# Side-chain swaps in a nanobody against a DDE-type integrase/transposase/recombinase

Target, the DDE-type integrase/transposase/recombinase of Fructobacillus fructosus: MTKKYRKPVTEVLYAQGPNLIKQLDDQSGVWSADVTYIRVPSGQYMYFGTVYDPENRKVLAHKLSPIRDGRFVSDILVEALKRHQKPAYLHTDMGSEYTSSVFENLLATNHIRHSYS

Starting nanobody (VHH), numbered sequentially: QVQLVESGGGLVQAGGSLRLSCAASGFDSNILGTYWYRQAPGKEREWVAAIYTSGGYTEYADSVKGRFTISRDNAKNTVYLQMNSLKPEDTAVYYCYVWSLDDYWGQGTQVTVSA

Here is the predicted structure of the unmutated complex.
Amino acid sequence: MTKKYRKPVTEVLYAQGPNLIKQLDDQSGVWSADVTYIRVPSGQYMYFGTVYDPENRKVLAHKLSPIRDGRFVSDILVEALKRHQKPAYLHTDMGSEYTSSVFENLLATNHIRHSYS
Amino acid sequence: QVQLVESGGGLVQAGGSLRLSCAASGFDSNILGTYWYRQAPGKEREWVAAIYTSGGYTEYADSVKGRFTISRDNAKNTVYLQMNSLKPEDTAVYYCYVWSLDDYWGQGTQVTVSA
Repeated sequence: MTKKYRKPVTEVLYAQGPNLIKQLDDQSGVWSADVTYIRVPSGQYMYFGTVYDPENRKVLAHKLSPIRDGRFVSDILVEALKRHQKPAYLHTDMGSEYTSSVFENLLATNHIRHSYS
Repeated sequence: QVQLVESGGGLVQAGGSLRLSCAASGFDSNILGTYWYRQAPGKEREWVAAIYTSGGYTEYADSVKGRFTISRDNAKNTVYLQMNSLKPEDTAVYYCYVWSLDDYWGQGTQVTVSA
């Protein structure tokens, strides 16, 4: 058997930079979304997107894709919304995927305010 | 009670085809991707193909591109490797690997390609 490949999901979920949402007075009703670039078991690199609930320390949805665009991040948010009560705020960086019309329209339709870092 | 069941291996003449199956059950978390690896005698295990659960994206090692096709039947929770135009150098034990929260390996299925 070859060397066992390390499972990167847990490392990726918690390997983020400073958590700027800690500056909010109340983190209930706040979700956070992020995209990182990870090495998958084939040896290739893919985008790993997440929607995270920092208050409950829970990943609500995640997805792998070779493409990082507005559809990619919107699909992840849709999956989170299917299973969890919507937040008041979604916190992201200013990446083009999160400022795309498809993503901003999804937030507006669901009455979720966009918080940028 | 996670289980991976591989099937479809066998002996085939060069130029022939086989279809491998990897049926998965008992997973509590989302599967990120399913991979086929192979190991020939005296060689290191090498990656062959991958299919990702989200988006249906596929990847292939250069040595099998155009000859092998990986696919998934979500209703059966089964991943297939269609192997066409088989060559003697494709002879190996083929392993299914499921990437989720833990690493899950099948026990392997032998593929033997005769000249």

All structures and binding changes described here were computed predictions, not laboratory measurements.

## The CDR loops around target L64

Design 1 combined N30->G and L32->I in CDR1 with Y57->I in CDR2, and predicted affinity fell relative to the starting nanobody, which remained the reference. Binder L32 had rested against target F48 and L64, and binder Y57 against target S65 and P66, while binder N30 had only grazed target H62. The variant could not be placed reliably, but the isoleucines may have fitted these surfaces less well.

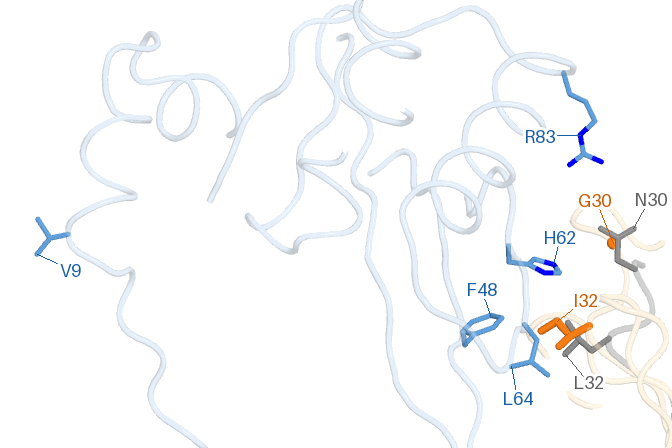
L32->I and N30->G near target F48, H62 and L64, with old side chains in gray, new ones in orange and target residues in blue. Only one of the repeated predictions is pictured each time, with dashes for its possible hydrogen bonds; the text follows the consensus of the predictions, so the two can differ.

Design 2 carried L32->D in CDR1, G55->L in CDR2 and W99->M in CDR3, and it outperformed the reference in silico. Binder D32 gave up target F48 but formed hydrogen bonds to target H62 and the backbone of target L64, as suits a carboxylate beside an exposed strand. Binder L55 reached target P66 and I67, a nonpolar patch that glycine had left uncovered. Binder M99 kept only target L64, whereas tryptophan had also met target I38, V40 and P41. The binding mode shifted, and no swap could be credited alone. All three were carried forward in the new reference.

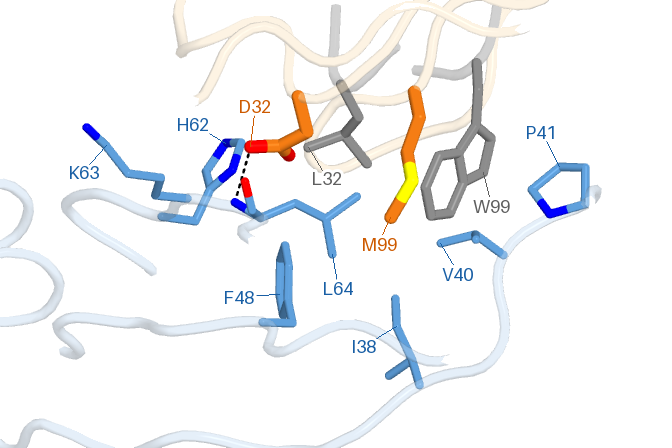
W99->M and L32->D among target I38, V40, H62 and L64.

Design 3 introduced S29->D in CDR1 with L55->G and M99->F, and computed binding was essentially unchanged. Binder position 29 lost its hydrogen bond to target H62, and glycine left target P66 and I67. The ring of binder F99, however, added target R6, I38 and F48 to the existing contact with target L64. These changes may have offset each other, and the reference was kept.

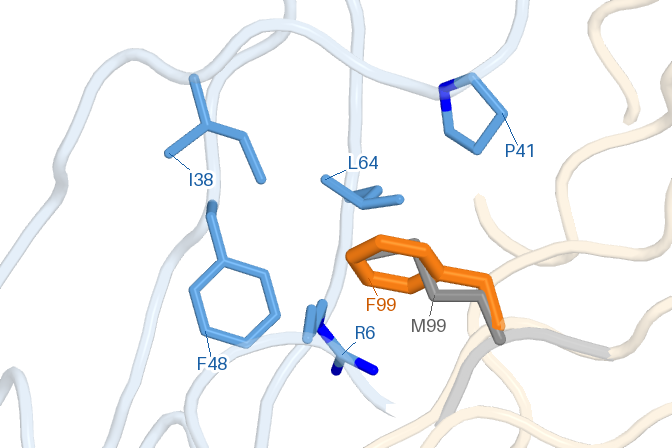
M99->F beside target R6, I38, F48 and L64, with the old binder superposed on the new pose.

## Contacts with target P41, V59 and H62

Design 4 paired D28->V in CDR1 with Y97->D in CDR3, giving a large predicted loss. Binder D28 had made no lasting contact, but the ring of binder Y97 had lain against target P41. No dependable complex emerged, plausibly because a small charged group is a poor substitute for an aromatic face against proline.

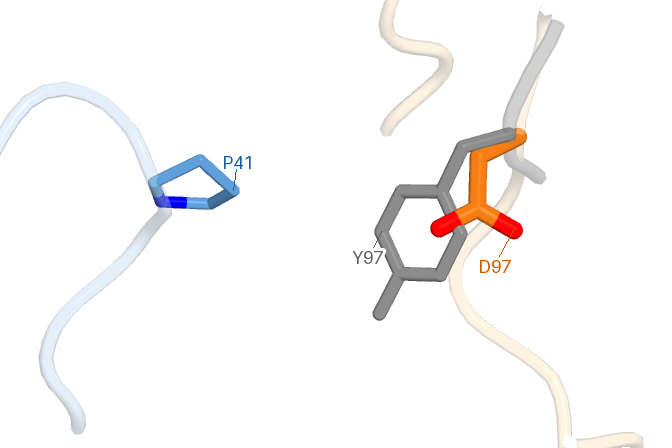
Y97->D at target P41, with the variant superposed on the earlier pose.

Design 5 made three CDR1 swaps, S29->D, N30->D and D32->L, and was a poorer predicted binder. Binder D30 gained a salt bridge to target R83, and binder L32 contacted target F48, H62, K63 and L64. However, the hydrogen bonds from binder positions 29 and 32 disappeared, and the nanobody shifted, taking its framework residues Y37 and W47 off target P41. The new contacts apparently did not repay these losses.

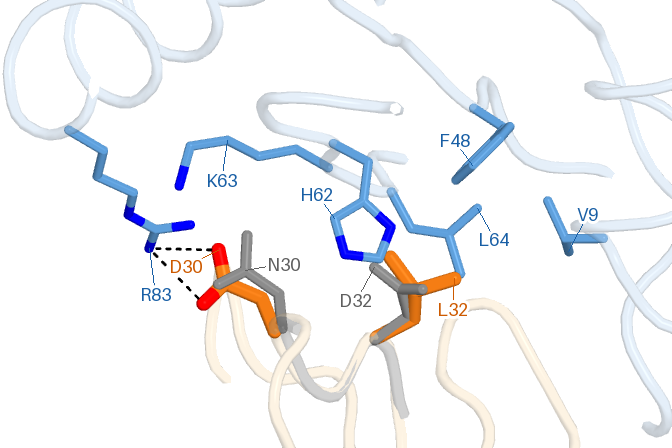
D32->L and N30->D near target F48, H62, L64 and R83, with the old binder superposed on the new pose.

With Y52->R in CDR2 and Y97->W and L101->K in CDR3, design 6 showed a sharp fall in predicted affinity. Binder Y52 had covered target V40, M46 and L64, and binder L101 had met target V59 and H62. The variant's placement was uncertain. Positive charges probably suited these largely nonpolar sites poorly, although the bulkier ring at target P41 may also have mattered.

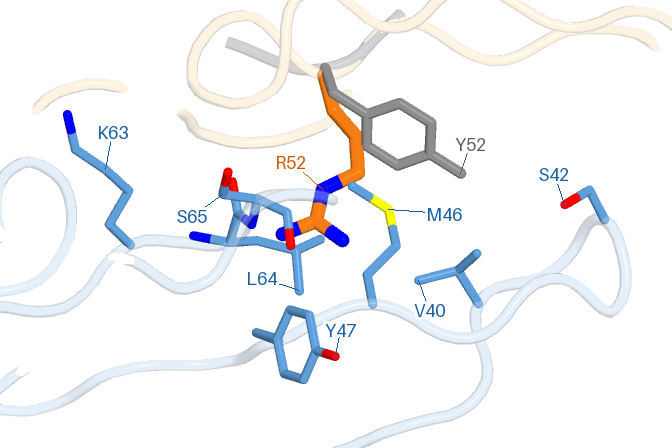
Y52->R among target V40, M46 and L64, with the variant superposed on the earlier pose.

Design 7 combined N30->Y with L101->A, and computed binding went down steeply. Binder N30 had formed a hydrogen bond to the backbone of target H62. No reliable structure showed whether tyrosine preserved it, and alanine was probably too short to reach target V59 as leucine had.

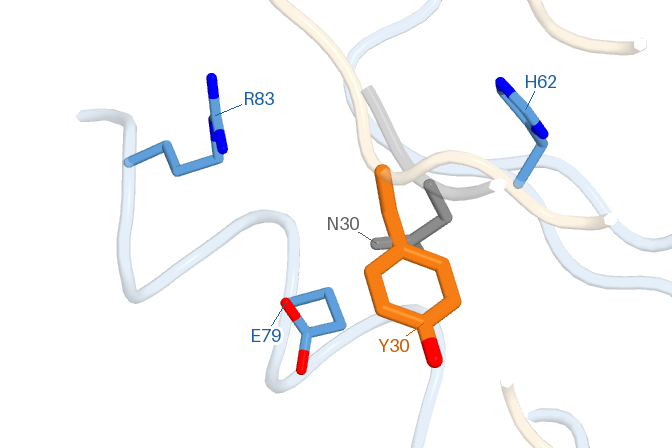
N30->Y near target H62, E79 and R83.

## The target's V40–M46 segment and the strand at H62

Design 8, with Y52->N, Y57->F and L101->K, underperformed greatly in silico. Phenylalanine lacked the hydroxyl with which binder Y57 had presumably made its hydrogen bond to target Q44. The other swaps put polar side chains where the binder had covered target V40, M46, L64 and V59. Any of these could have contributed, as the complex was poorly defined.

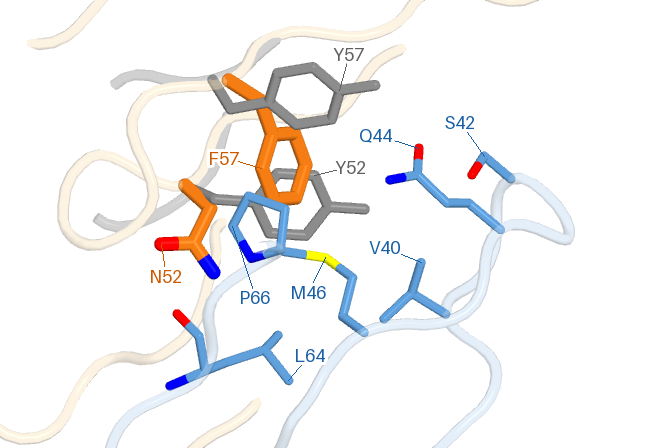
Y52->N and Y57->F near target Q44, M46 and L64, with the variant superposed on the earlier pose.

In design 9, D32->G and L101->M produced a much poorer predicted binder. Glycine removed the carboxylate that had tied CDR1 to target H62 and L64. Methionine kept binder position 101 nonpolar, making the lost aspartate the likelier cause, though no trustworthy structure confirmed this.

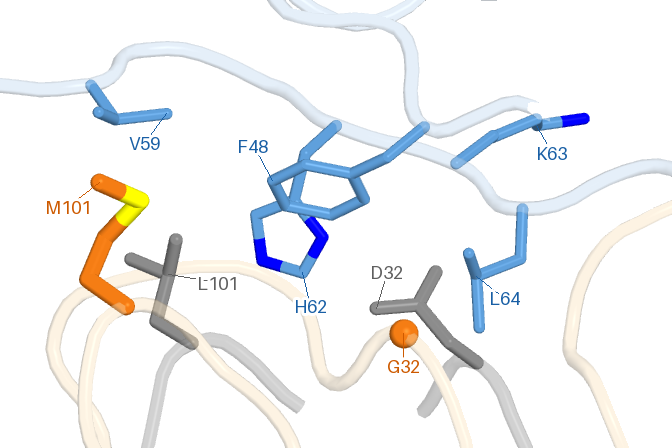
L101->M and D32->G beside target V59, H62 and L64.

Design 10 carried D32->T, Y52->F and the CDR2 swap E59->K, and predicted affinity fell markedly. Binder E59 had formed a hydrogen bond to target S42, and lysine reversed the charge there. Threonine may also have failed to reproduce the bonds of binder D32. With the binding mode unresolved, the cost of removing the hydroxyl from binder Y52 remained unknown.

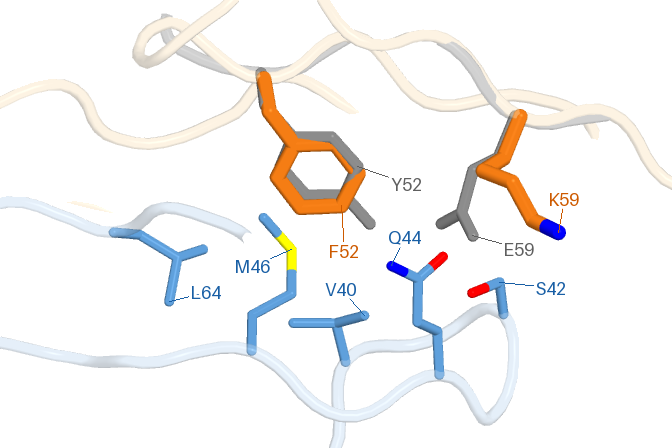
Y52->F and E59->K near target S42, Q44 and M46, with the variant superposed on the earlier pose.

Design 11 joined S29->D to the CDR3 swaps M99->L and S100->D, for a predicted loss. Both new aspartates formed hydrogen bonds to target H62, which binder S29 had already bonded and binder S100 had only brushed. Binder L99 lost target L64 and found no stable partner. Extra bonding to the histidine seemingly did not make up for the lost nonpolar contact.

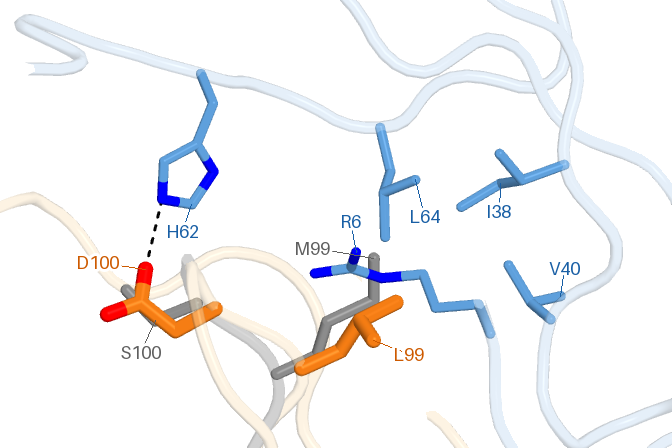
M99->L and S100->D near target H62 and L64, with the old binder superposed on the new pose.

## The target loops at P41 and I67 and the adjoining strand

Design 12 combined Y35->N in CDR1 with S100->Q, and computed binding dropped substantially. Binder Y35 had leaned on target P41, whereas binder S100 had been peripheral. The variant had no well-defined placement. A polar amide near the proline may have been unfavorable, but the longer glutamine could also have interfered.

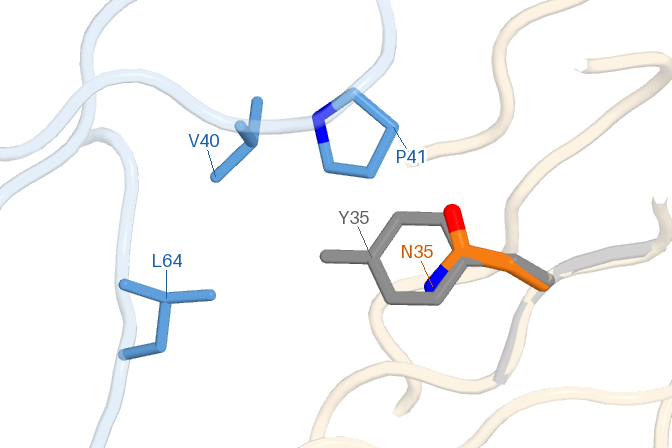
Y35->N near target V40, P41 and L64, with the variant superposed on the earlier pose.

Design 13 paired Y35->D with L55->S and gave a large predicted loss. Side chains that had covered target P41, P66 and I67 became short and polar. This probably matched those nonpolar residues poorly, although the new contacts could not be established.

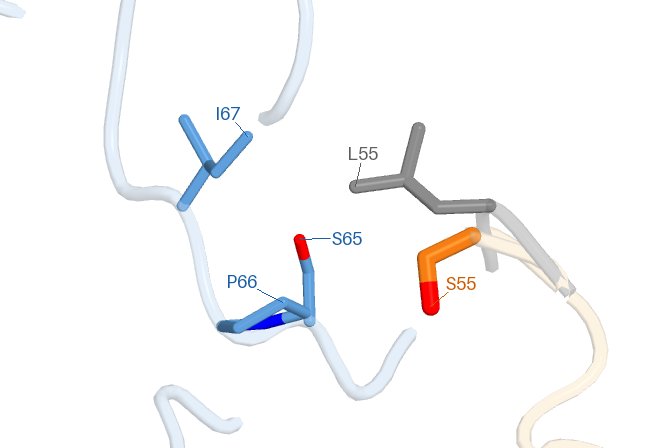
L55->S beside target S65, P66 and I67, with the variant superposed on the earlier pose.

In design 14, D32->R and L101->S lowered predicted affinity sharply. Arginine put a long cation where a short hydrogen-bond acceptor had engaged target H62 and the backbone of target L64. Serine removed nonpolar bulk beside target V59. Either change might explain why no convincing complex was obtained.

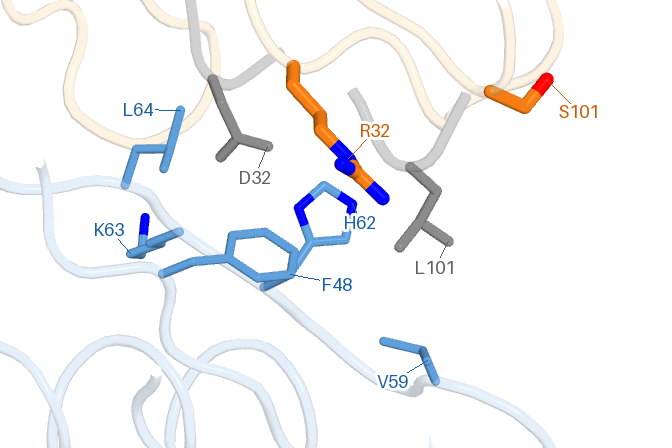
D32->R and L101->S near target V59, H62 and L64.

Design 15 introduced Y52->A, L55->H and S100->V and was a far poorer predicted binder. Alanine removed the ring over target V40, M46 and L64, and histidine made the partner of target P66 and I67 more polar. The lost ring was a plausible cause, but the variant's orientation was too uncertain to tell.

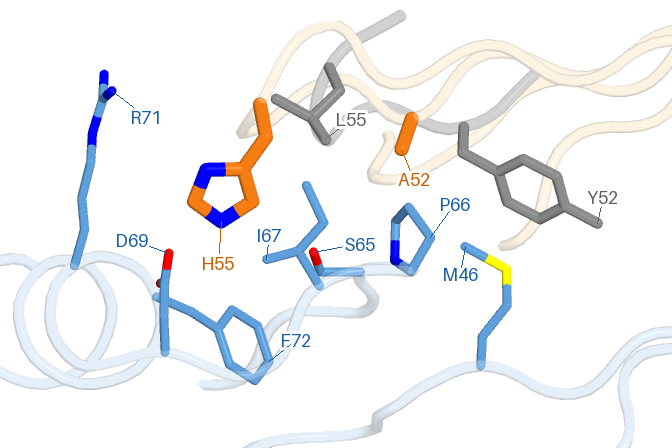
Y52->A and L55->H near target M46, P66 and I67.

Design 16 made the CDR1 swaps I31->W and Y35->G, and predicted affinity rose. The swapped residues' own contacts did not explain this. Binder W31 only skimmed target H62, where isoleucine had had no regular partner, and binder G35 lost target P41.

The nanobody did shift, however. Binder N30 gained target A61 and E79, and binder T53 formed a hydrogen bond to target K63. Meanwhile binder D32 lost its bond to target H62 and its packing against target L64, and binder S54 left target K63. The benefit may therefore have come from repositioning. Both swaps were carried forward in the new reference.

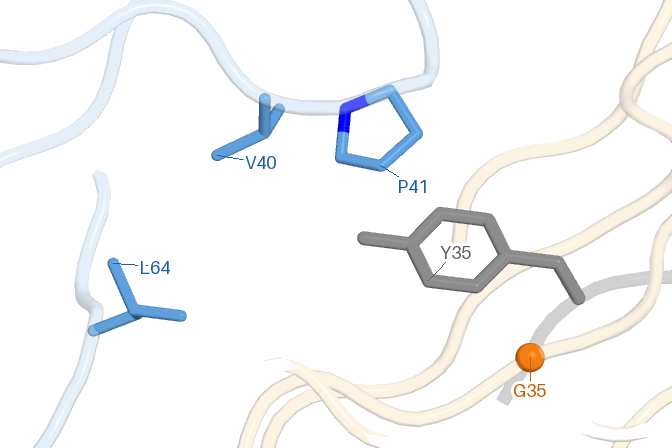
Y35->G near target V40, P41 and L64.

## Along the target's V59–S65 strand

Design 17, carrying N30->Y and M99->V, underperformed that reference in silico. Binder Y30 paired its backbone with target L60 and H62 and added contacts with target K63 and R83. Binder V99 lost target P41 but gained target F48 and a backbone hydrogen bond to target H62. As the nanobody moved, CDR1 gained further bonds, while binder L55 and Y57 left target I67 and P66, respectively. Closer engagement of CDR1 seemingly came at the expense of CDR2.

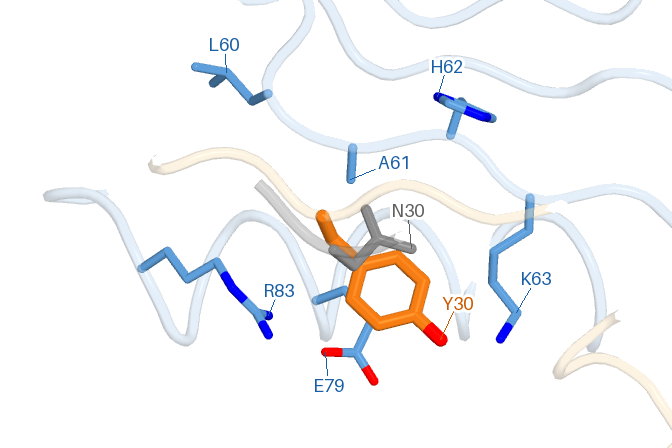
N30->Y among target L60, H62, E79 and R83.

Design 18 combined S29->R, L55->Y and Y57->W, and computed binding went down. Binder R29 stayed marginal, as serine had been, and the larger CDR2 rings gained nothing: binder Y55 still met target I67, and binder W57 kept target M46 but lost target P66. A shift restored contacts from binder D32 and L101 to target H62, yet detached binder N30 from target A61, H62 and E79, perhaps the greater cost.

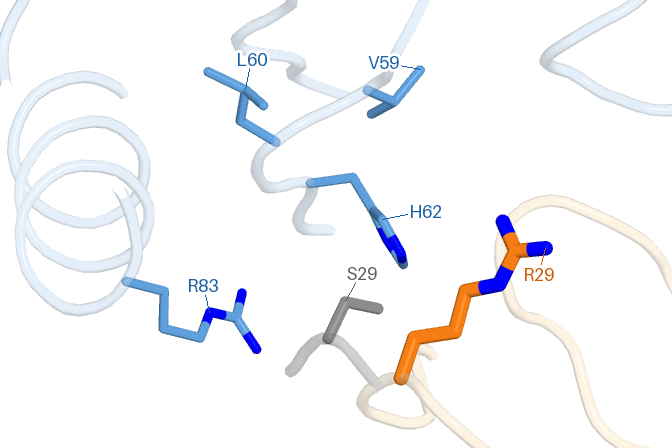
S29->R near target V59, L60, H62 and R83.

Design 19 paired S54->K in CDR2 with L101->R, and predicted affinity fell steeply. Binder S54 had bonded to the backbone of target L64 and lain against target S65, while binder L101 had touched target V59. No reliable complex was modelled, but long cationic side chains probably suited neither the close backbone approach nor the valine.

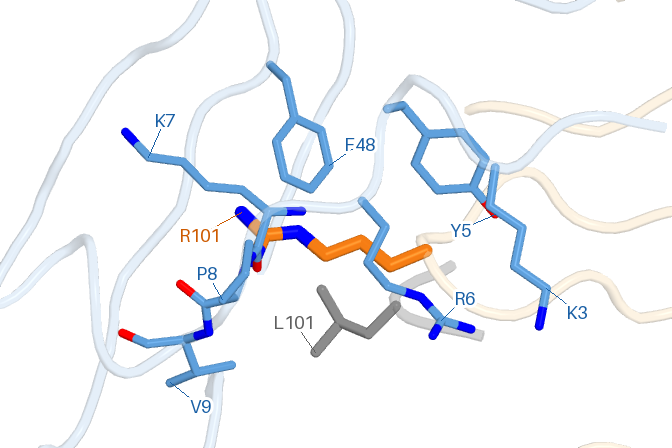
L101->R near target Y5, R6, F48 and V59, with the variant superposed on the earlier pose.

## The interface as a whole

Design 16 was the best overall and a far better predicted binder than the starting nanobody, with a confidently modelled interface. It carried I31->W, L32->D, Y35->G, G55->L and W99->M.

Final sequence: QVQLVESGGGLVQAGGSLRLSCAASGFDSNWDGTGWYRQAPGKEREWVAAIYTSLGYTEYADSVKGRFTISRDNAKNTVYLQMNSLKPEDTAVYYCYVMSLDDYWGQGTQVTVSA

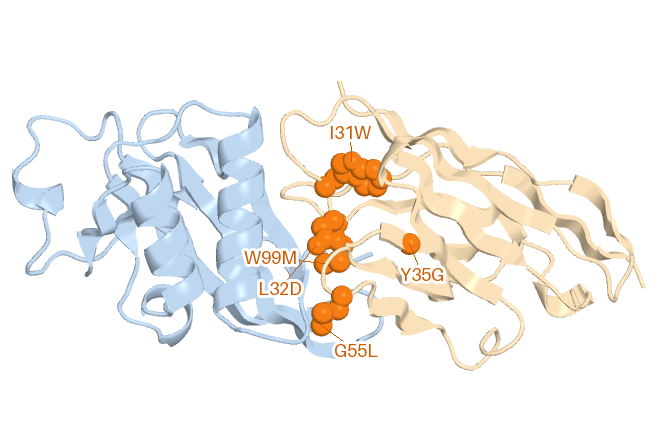
The final complex, with the target in pale blue, the binder in pale orange and side chains that differ from the start as orange spheres.

The predictions favored short polar side chains along the target's H62–L64 stretch. Binder N30, D32 and S54 formed hydrogen bonds to its backbone, and binder T53 to target K63. Elsewhere, binder E59 supplied a carboxylate for target S42.

Around these bonds, the predictions favored nonpolar cover. This came from aromatic binder Y52 and Y57 over target M46, L64 and P66, and aromatic binder W47 and Y97 at target P41. Flexible binder M99 met target V40, P41 and L64, and leucines at binder positions 55 and 101 met target I67 and V59, respectively.

The predictions argued against replacing binder Y52, Y97 or L101, since every such design showed a large predicted loss, and against giving up binder D32. Long cationic side chains at the interface also fared poorly, as did asparagine or aspartate at binder position 35, where glycine was accepted. Added CDR1 contacts brought no predicted gain when contacts with target P41 or I67 were lost in exchange. Because every design contained several swaps, these preferences for individual positions remained inferences.